# Residue replacements in a nanobody directed at ribosomal protein bS6c

The target was small ribosomal subunit protein bS6c from Cyanophora: MQVITLQKPSKKITYRTTYILKPSLTEEEITKEIEDYQKLLIDNGAEDIIIENTGKCRLAYLINKQNDGIYFQITYRGANTLVNILQRRMRLSINTLRYQTFKV

Starting nanobody (VHH), numbered sequentially along the chain: QVQLVETGGGLVQAGGSLRLSCATSGFSYRISWSGWYRQAPGKERELVASINSAGTIDYADSVKGRFTISRDNAKNTISLEMNSLKPDDTAVYYCNILVFNGRYETNWGQGTQVTVSS

The predicted pose of the binder on its target:
């Protein structure tokens, strides 16, 4: 008889979320959004967080649509539940216009 | 290269106090966000306290009223004053910062052990 143990820890995978902030945000407001998203990820166990302003051309390719806005990419490593946590927060944000996540 | 060095950990009796310090260096721009996290054996890492770039402070409910975070931007130091310590506060405490060097990157210290005996 085989004892079934839930021994497998969550695998850590690298994800990349691209997102667009309202073009009307000030530098201070942009910094706050960046800090809030990275804090959410760290609080939920993410590692290796990198956040870049990637410009319109690059994000338009990833999202299949060009929008006016401030384009960012956040790369993070963690459990697969992080994607849902981050995307839920972005969906509720009045300052985030679009987002999309890829496995890297 | 960014460096973070935590100091001030140690062994203390319940009800006692400790002051943790995180000395930071190796970056050209100011710290954007900073915080203290802790990890007890067999538990996940948890937020203790943080300060964002605007000076807004966030505390875990379990430490509110007992711990105080502060930041000295001139010395690039983040501090955690810990009062009324409990055995449940026993953990390795880690300093964490978000800095901009052409992009935002998170950086962690090596940690300092805090042990609270009853």
């Amino acid at each position: 008889m085989q004892v079934i143990t839930l021994q497998k820890p969550s695998k850590k995978i690298t994800y990349r979320t691209t997102y667009i902030l309202k073009p009307s945000l000030t530098e201070e407001e942009i910094t706050k959004e960046i800090e809030d998203y990275q804090k959410l990820l760290i609080d939920n166990g993410a590692e290796d967080i990198i956040i870049e302003n990637t410009g319109k051309c690059r994000l338009a390719y990833l999202i299949n649509k060009q929008n006016d806005g401030i384009y960012f990419q956040i790369t993070y490593r963690g459990a697969n539940t992080l994607v849902n946590i981050l995307q839920r927060r972005m969906r509720l944000s009045i300052n985030t216009l679009r987002y999309q996540t890829f496995k890297v | 290269q960014v460096q973070l060095v935590e100091t001030g950990g140690g062994l203390v009796q319940a009800g006692g106090s400790l002051r943790l310090s995180c000395a930071t260096s190796g970056f050209s721009y100011r710290i954007s966000w900073s915080g203290w996290y802790r990890q007890a054996p067999g538990k996940e890492r948890e937020l203790v306290a943080s300060i964002n770039s605007a000076g807004t402070i966030d505390y875990a409910d379990s430490v509110k009223g007992r711990f105080t975070i502060s930041r000295d931007n001139a010395k690039n130091t983040i501090s955690l004053e810990m009062n009324s310590l409990k055995p449940d506060d026993t953990a390795v405490y880690y300093c964490n910062i978000l800095v901009f060097n052409g992009r935002y990157e998170t950086n962690w210290g090596q940690g300092t052990q805090v042990t609270v005996s009853s």

All structures and binding effects described here were predicted by computation, and none is an experimental observation.

Mutant 1. The starting nanobody served as the template, with aspartate 58 changed to glutamine and leucine 98 to asparagine. Asp58 in CDR2 had formed a salt bridge with target Lys39, while Leu98 in CDR3 lay against target Glu35 and Gln38. The result was a large predicted loss. The new residues hydrogen-bonded to Lys39 and Gln38, respectively, but the pose shifted and framework Arg45 lost its hydrogen bonds to the target backbone. Removal of the charge pair may have contributed.

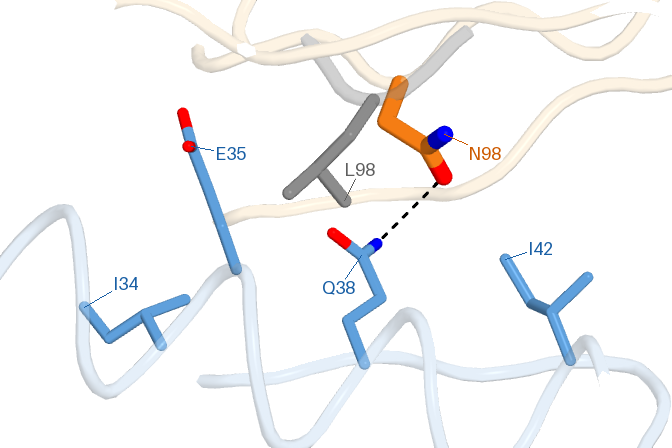
Leucine 98 to asparagine near target Glu35 and Gln38, with the old side chain gray, the new one orange and target residues blue. Each close-up shows one of several predicted models, with close polar atoms joined by dashes; some don't hold up in repeat predictions, and the text doesn't count them.

Mutant 2. Leucine 98 and arginine 103, both in CDR3, were each changed to tyrosine. Leu98 had contacted target Glu35 and Gln38; Arg103 had rested on target Ile50 and paired with Glu52. Predicted binding was greatly reduced. No reliable pose emerged, so the effects of added bulk and lost charge could not be distinguished.

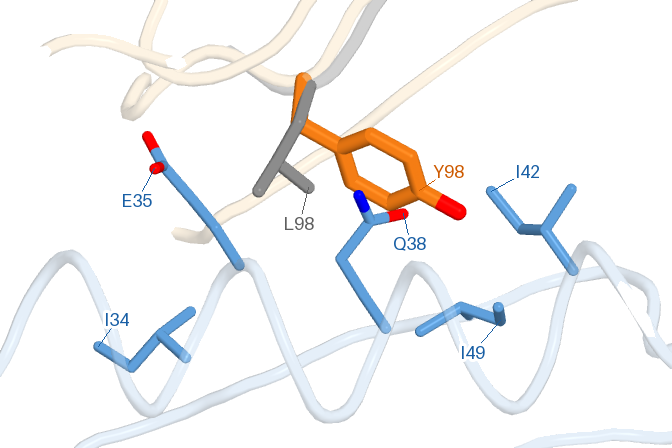
Leucine 98 to tyrosine, overlaid on the template pose near target Glu35 and Gln38.

Mutant 3. Tryptophan 33 to serine in CDR1 was combined with leucine 98 to asparagine. Both old residues had packed against Glu35 and Gln38 on a target helix, and Trp33 also reached Lys39. The modelled interface improved, and this mutant became the template. Ser33 only grazed the helix, Asn98 lay against Gln38, and binder Thr106 gained contact with Gln38, although Ser32 lost a hydrogen bond to Glu35. Smaller polar residues may have suited this polar surface, but neither replacement could be credited alone.

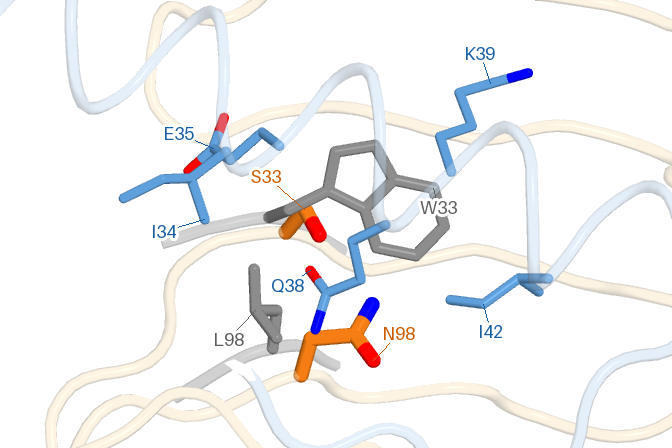
Tryptophan 33 to serine and leucine 98 to asparagine beside target Glu35, Gln38 and Lys39.

Mutant 4. The replacements were serine 53 to threonine and tyrosine 104 to lysine. Ser53 in CDR2 had hydrogen-bonded to target Glu35. Tyr104 in CDR3 had packed on target Ile34 and Ile51 and made a backbone hydrogen bond with the latter. This mutant ranked far lower and could not be placed confidently. Threonine retained a hydroxyl, making the charge introduced beside two isoleucines the likelier cause.

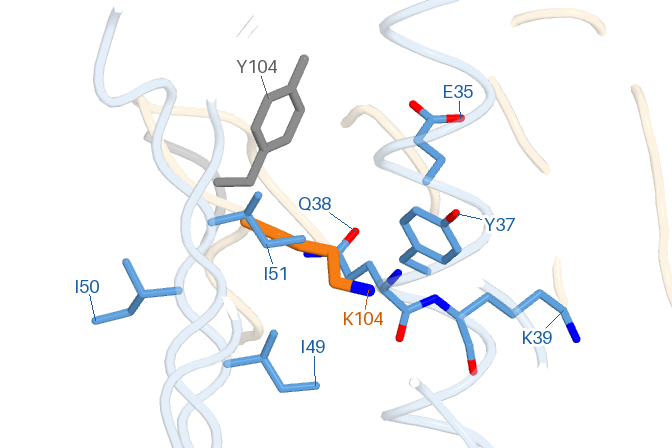
Tyrosine 104 to lysine, overlaid on the template pose near target Ile49, Ile50 and Ile51.

Mutant 5. Tyrosine 104, which covered target Ile34 and Ile51, was changed to arginine. The replacement was predicted to be highly damaging. The binding position became uncertain, suggesting that a flexible, charged side chain could not stand in for an aromatic ring on this hydrophobic patch.

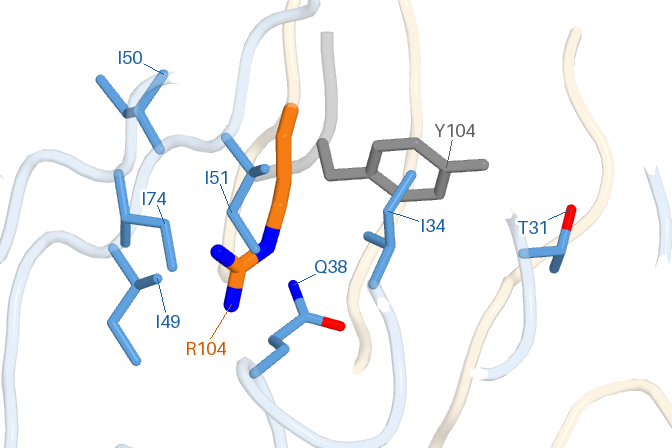
Tyrosine 104 to arginine, overlaid on the template pose near target Ile34 and Ile51.

Mutant 6. Asparagine 98 to arginine was paired with tyrosine 104 to glutamine. Asn98 had touched target Gln38, and Tyr104 the same two isoleucines. A large predicted loss followed, with no dependable pose. Even an uncharged polar residue may have been a poor substitute for the ring, though Arg98 could also have been responsible.

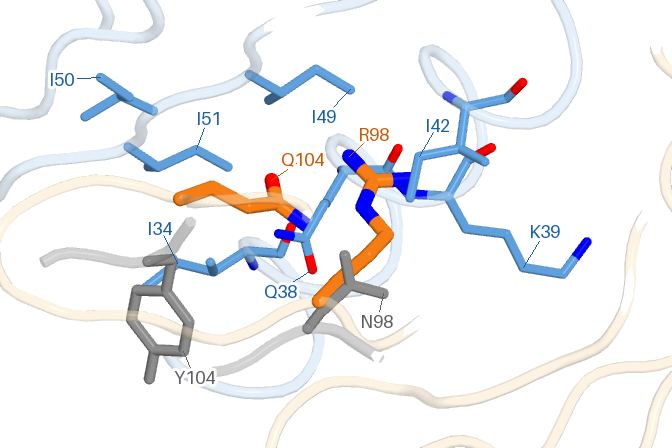
Tyrosine 104 to glutamine and asparagine 98 to arginine, overlaid on the template pose near target Ile34, Gln38 and Ile51.

Mutant 7. Serine 33 was changed to glutamine and threonine 106 to leucine. Ser33 had made little contact, whereas Thr106 in CDR3 touched target Gln38, Ile42 and Ile49 and bonded to the Ile49 backbone. The modelled interface deteriorated sharply. Gln33 gained hydrogen bonds to target Glu35, but Leu106 kept only the Ile42 contact. The larger leucine may have disturbed the backbone pairing with the target.

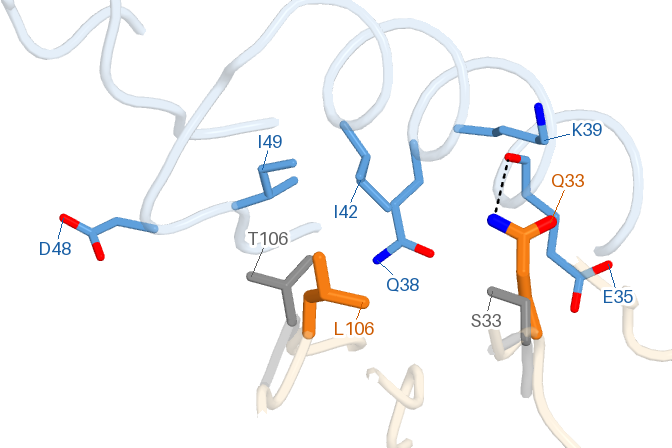
Threonine 106 to leucine and serine 33 to glutamine near target Glu35, Ile42 and Ile49.

Mutant 8. This mutant carried serine 53 to asparagine and aspartate 58 to tryptophan. Ser53 had bonded to target Glu35; Asp58 had paired with target Lys39 while lying near the like-charged Asp43. Predicted binding was much reduced, and the pose was unresolved. Any relief of repulsion was probably outweighed by losing the salt bridge, the serine hydroxyl or both.

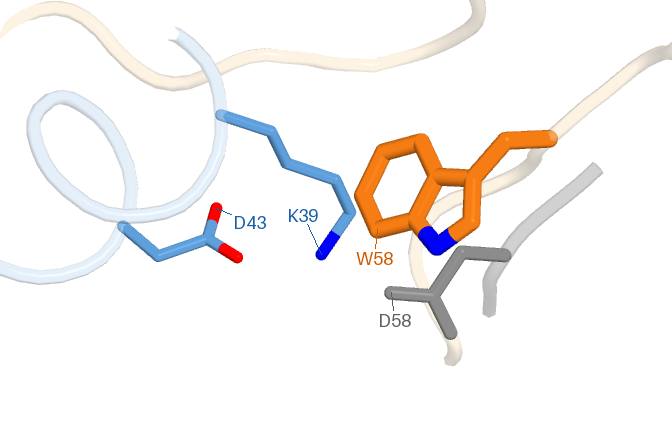
Aspartate 58 to tryptophan near target Lys39 and Asp43.

Mutant 9. Serine 32 in CDR1, in marginal contact with target Glu35 and Gln38, was changed to threonine. The replacement was predicted to be advantageous and was carried into the template. Thr32 merely brushed Glu35, so the contacts did not explain the gain. Its branched side chain may have steadied the loop.

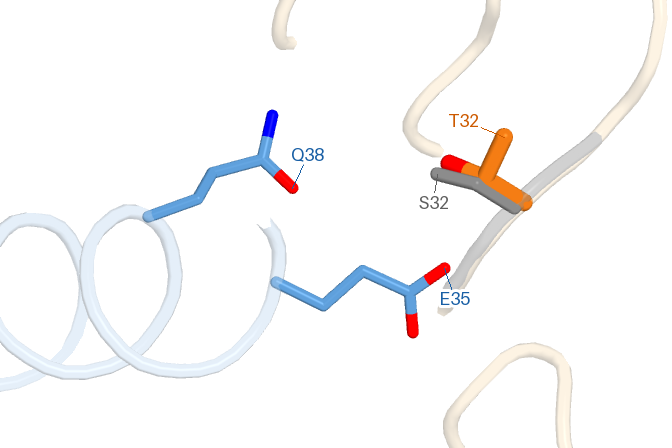
Serine 32 to threonine beside target Glu35 and Gln38.

Mutant 10. Serine 53, which bonded to target Glu35 through both backbone and side chain, was changed to glycine. The mutant ranked lower. Only the backbone bond remained, suggesting that the hydroxyl was a useful partner for the carboxylate.

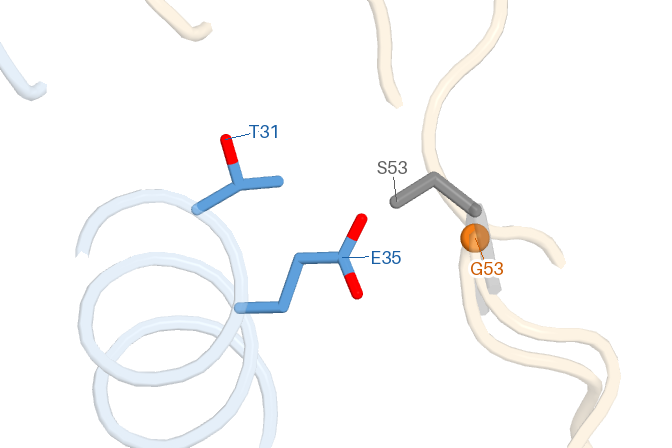
Serine 53 to glycine near target Thr31 and Glu35.

Mutant 11. Two CDR2 replacements were made, serine 50 to asparagine and serine 53 to valine. Ser50 had lightly touched target Lys39, and Ser53 had bonded to Glu35. Together they were predicted to be very damaging. Asn50 packed on Lys39, while Val53 kept the backbone bond but set a nonpolar group against Glu35. The added packing apparently did not compensate for the missing hydroxyl.

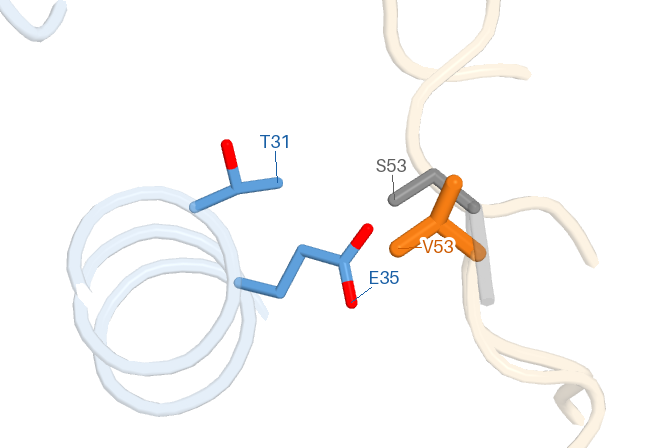
Serine 53 to valine near target Thr31 and Glu35.

Mutant 12. Aspartate 58 to leucine was combined with tyrosine 104 to arginine. The old residues had engaged target Lys39 and the Ile34–Ile51 patch, respectively. The predicted loss was large, and no credible pose was found. Arg104 alone had behaved similarly in mutant 5, so little could be inferred about Leu58.

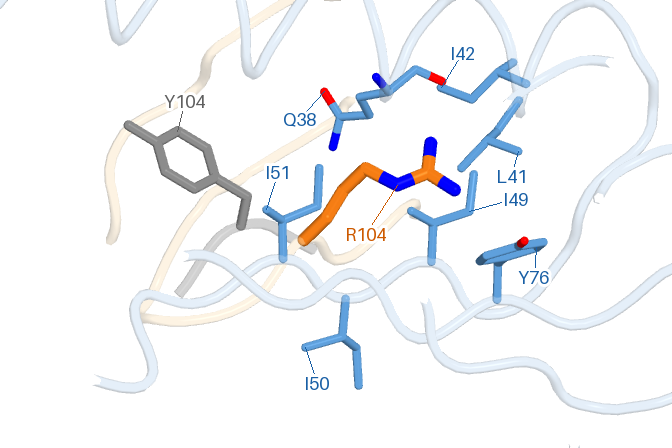
Tyrosine 104 to arginine, overlaid on the template pose near target Ile49, Ile50 and Ile51.

Mutant 13. Asparagine 96 in CDR3, which scarcely reached target Ile42, was changed to leucine. The modelled interface deteriorated markedly. Leu96 packed on Ile42 and binder Asn98 gained a hydrogen bond to target Gln38, but Thr106 lost its packing on target Ile49. The new hydrophobic contact may have displaced a more valuable one.

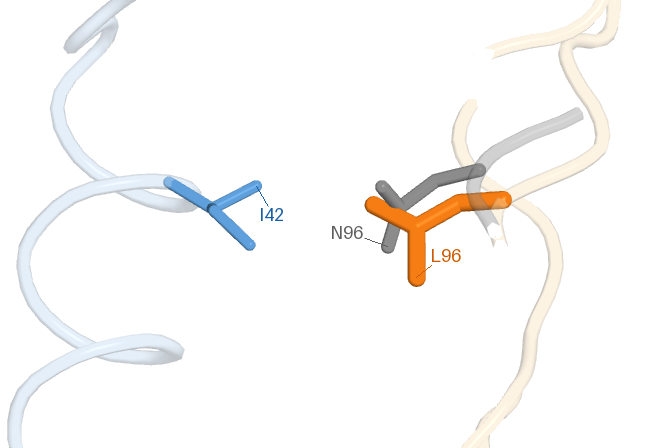
Asparagine 96 to leucine beside target Ile42.

Mutant 14. In CDR3, arginine 103 was changed to serine and glutamate 105 to lysine. In this template Arg103 packed on target Ile50 and Glu52 without a salt bridge, and Glu105 skimmed Gln38, Ile49 and Ile50. Predicted binding was reduced. Ser103 hardly reached the target strand, while Lys105 lay on Ile50, perhaps partly replacing the arginine's contact and charge.

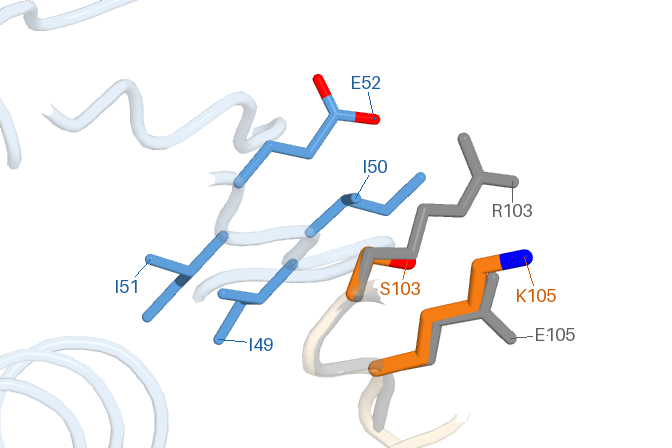
Arginine 103 to serine and glutamate 105 to lysine along target Ile49 to Glu52.

Mutant 15. The replacements were asparagine 52 to glycine in CDR2 and arginine 103 to methionine. Asn52 had only just touched target Glu35; Arg103 had covered target Ile50 and Glu52. The mutant ranked much lower and lacked a well-defined pose. Length without charge may have been insufficient at position 103, or glycine may have loosened CDR2.

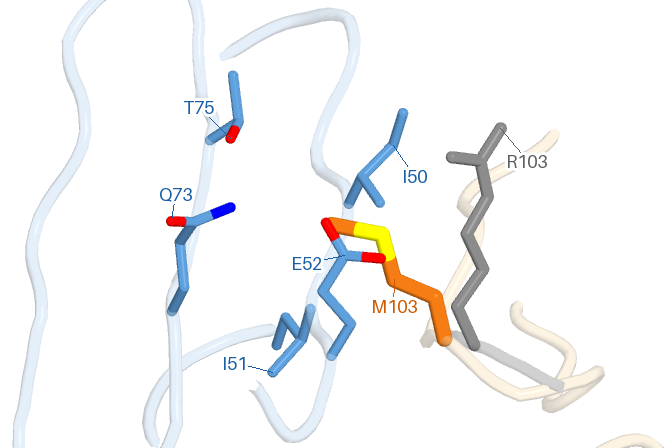
Arginine 103 to methionine, overlaid on the template pose near target Ile50 and Glu52.

Mutant 16. Arginine 103, lying across target Ile50 and Glu52, was changed to glutamate. This produced a large predicted loss. No pose could be assigned with confidence, and repulsion from Glu52 was one plausible cause.

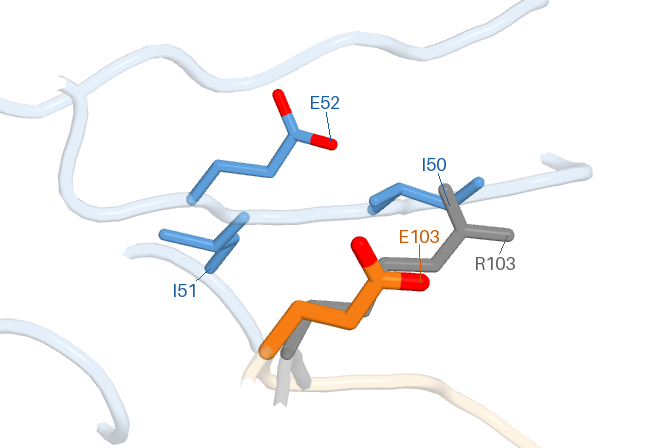
Arginine 103 to glutamate near target Ile50, Ile51 and Glu52.

Mutant 17. Asparagine 98 was returned to leucine, and glutamate 105 was changed to arginine. Asn98 had rested on target Gln38, while Glu105 was peripheral. Predicted binding was strongly reduced. The nanobody adopted a different pose, with Leu98 on target Thr31 and Ile34, and Arg105 on Ile50 and salt-bridged to Glu52. These contacts apparently did not make up for leaving the earlier arrangement.

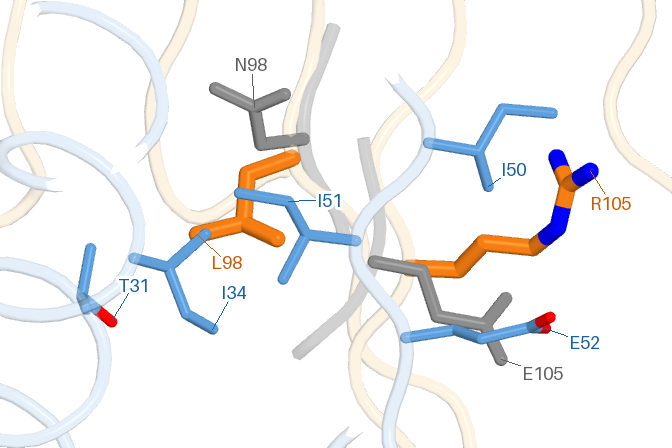
Glutamate 105 to arginine and asparagine 98 to leucine near target Thr31, Ile34 and Glu52, with the old binder overlaid on the new pose.

Mutant 18. Arginine 103, the binder residue over target Ile50 and Glu52, was changed to asparagine. The replacement was predicted to be severely damaging. Asn103 still packed on both residues, so the contacts alone did not account for the result. Loss of positive charge near Glu52 may have mattered.

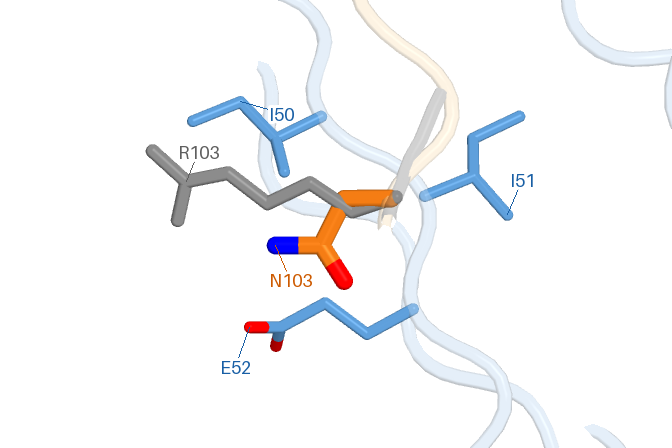
Arginine 103 to asparagine beside target Ile50 and Glu52.

Mutant 19. Tyrosine 104, still seated on target Ile34 and Ile51, was changed to arginine in the Thr32 template. As in mutant 5, it ranked far lower and gave no reliable pose, again pointing to a need for hydrophobic cover on this patch.

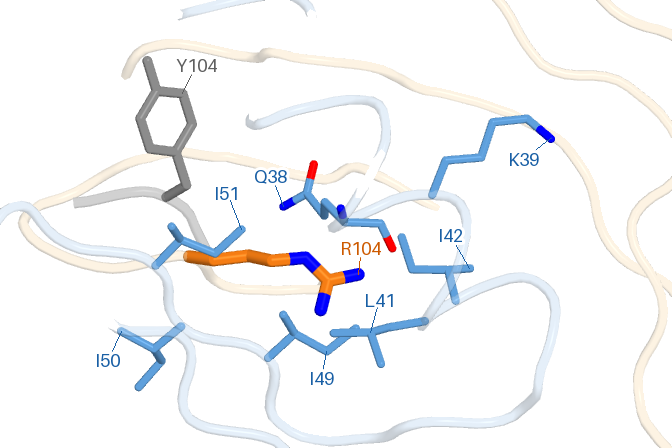
Tyrosine 104 to arginine, overlaid on the template pose near target Ile49, Ile50 and Ile51.

The best design was mutant 9, which carried serine 32 to threonine, tryptophan 33 to serine and leucine 98 to asparagine. It ranked far higher than the starting nanobody, and its interface was predicted with confidence.

Final sequence: QVQLVETGGGLVQAGGSLRLSCATSGFSYRITSSGWYRQAPGKERELVASINSAGTIDYADSVKGRFTISRDNAKNTISLEMNSLKPDDTAVYYCNINVFNGRYETNWGQGTQVTVSS

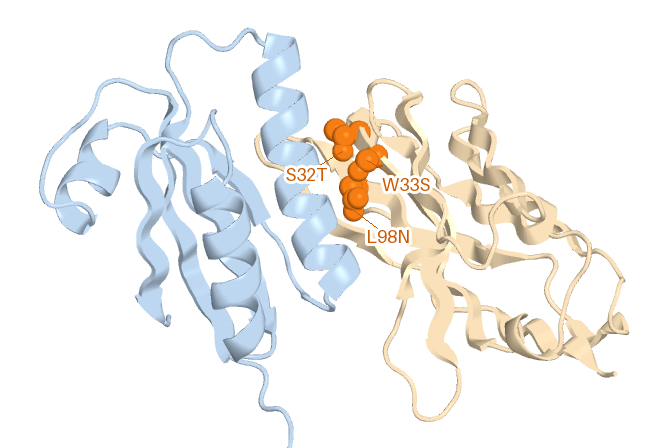
The final complex, with the target pale blue, the binder pale orange and side chains that differ from the start as orange spheres.

The predictions favored a binder that covered the target's exposed isoleucines and met its charged residues with polar partners. In CDR3, aromatic Tyr104 lay on target Ile34 and Ile51 and paired with the Ile51 backbone, compact Thr106 fitted against Gln38, Ile42 and Ile49, and long, positive Arg103 covered Ile50 and Glu52. From the framework, Trp108 and Tyr37 packed on target Ile42, Tyr37 bonded to Asp43, and Arg45 bonded to the Ile42 backbone.

Along the target helix, the models favored the binder's Ser53 hydroxyl at Glu35 and the Asp58 carboxylate at Lys39, although Asp58 was never replaced alone. Threonine was preferred to serine at binder position 32, and small polar residues at 33 and 98 were favored as a pair.

The predictions argued against charged or polar substitutes for Tyr104, neutral or acidic residues at 103, removal of the Ser53 hydroxyl, and leucine at 96 or, less certainly, 106. New contacts generally did not help when they came at the expense of the existing CDR3 fit.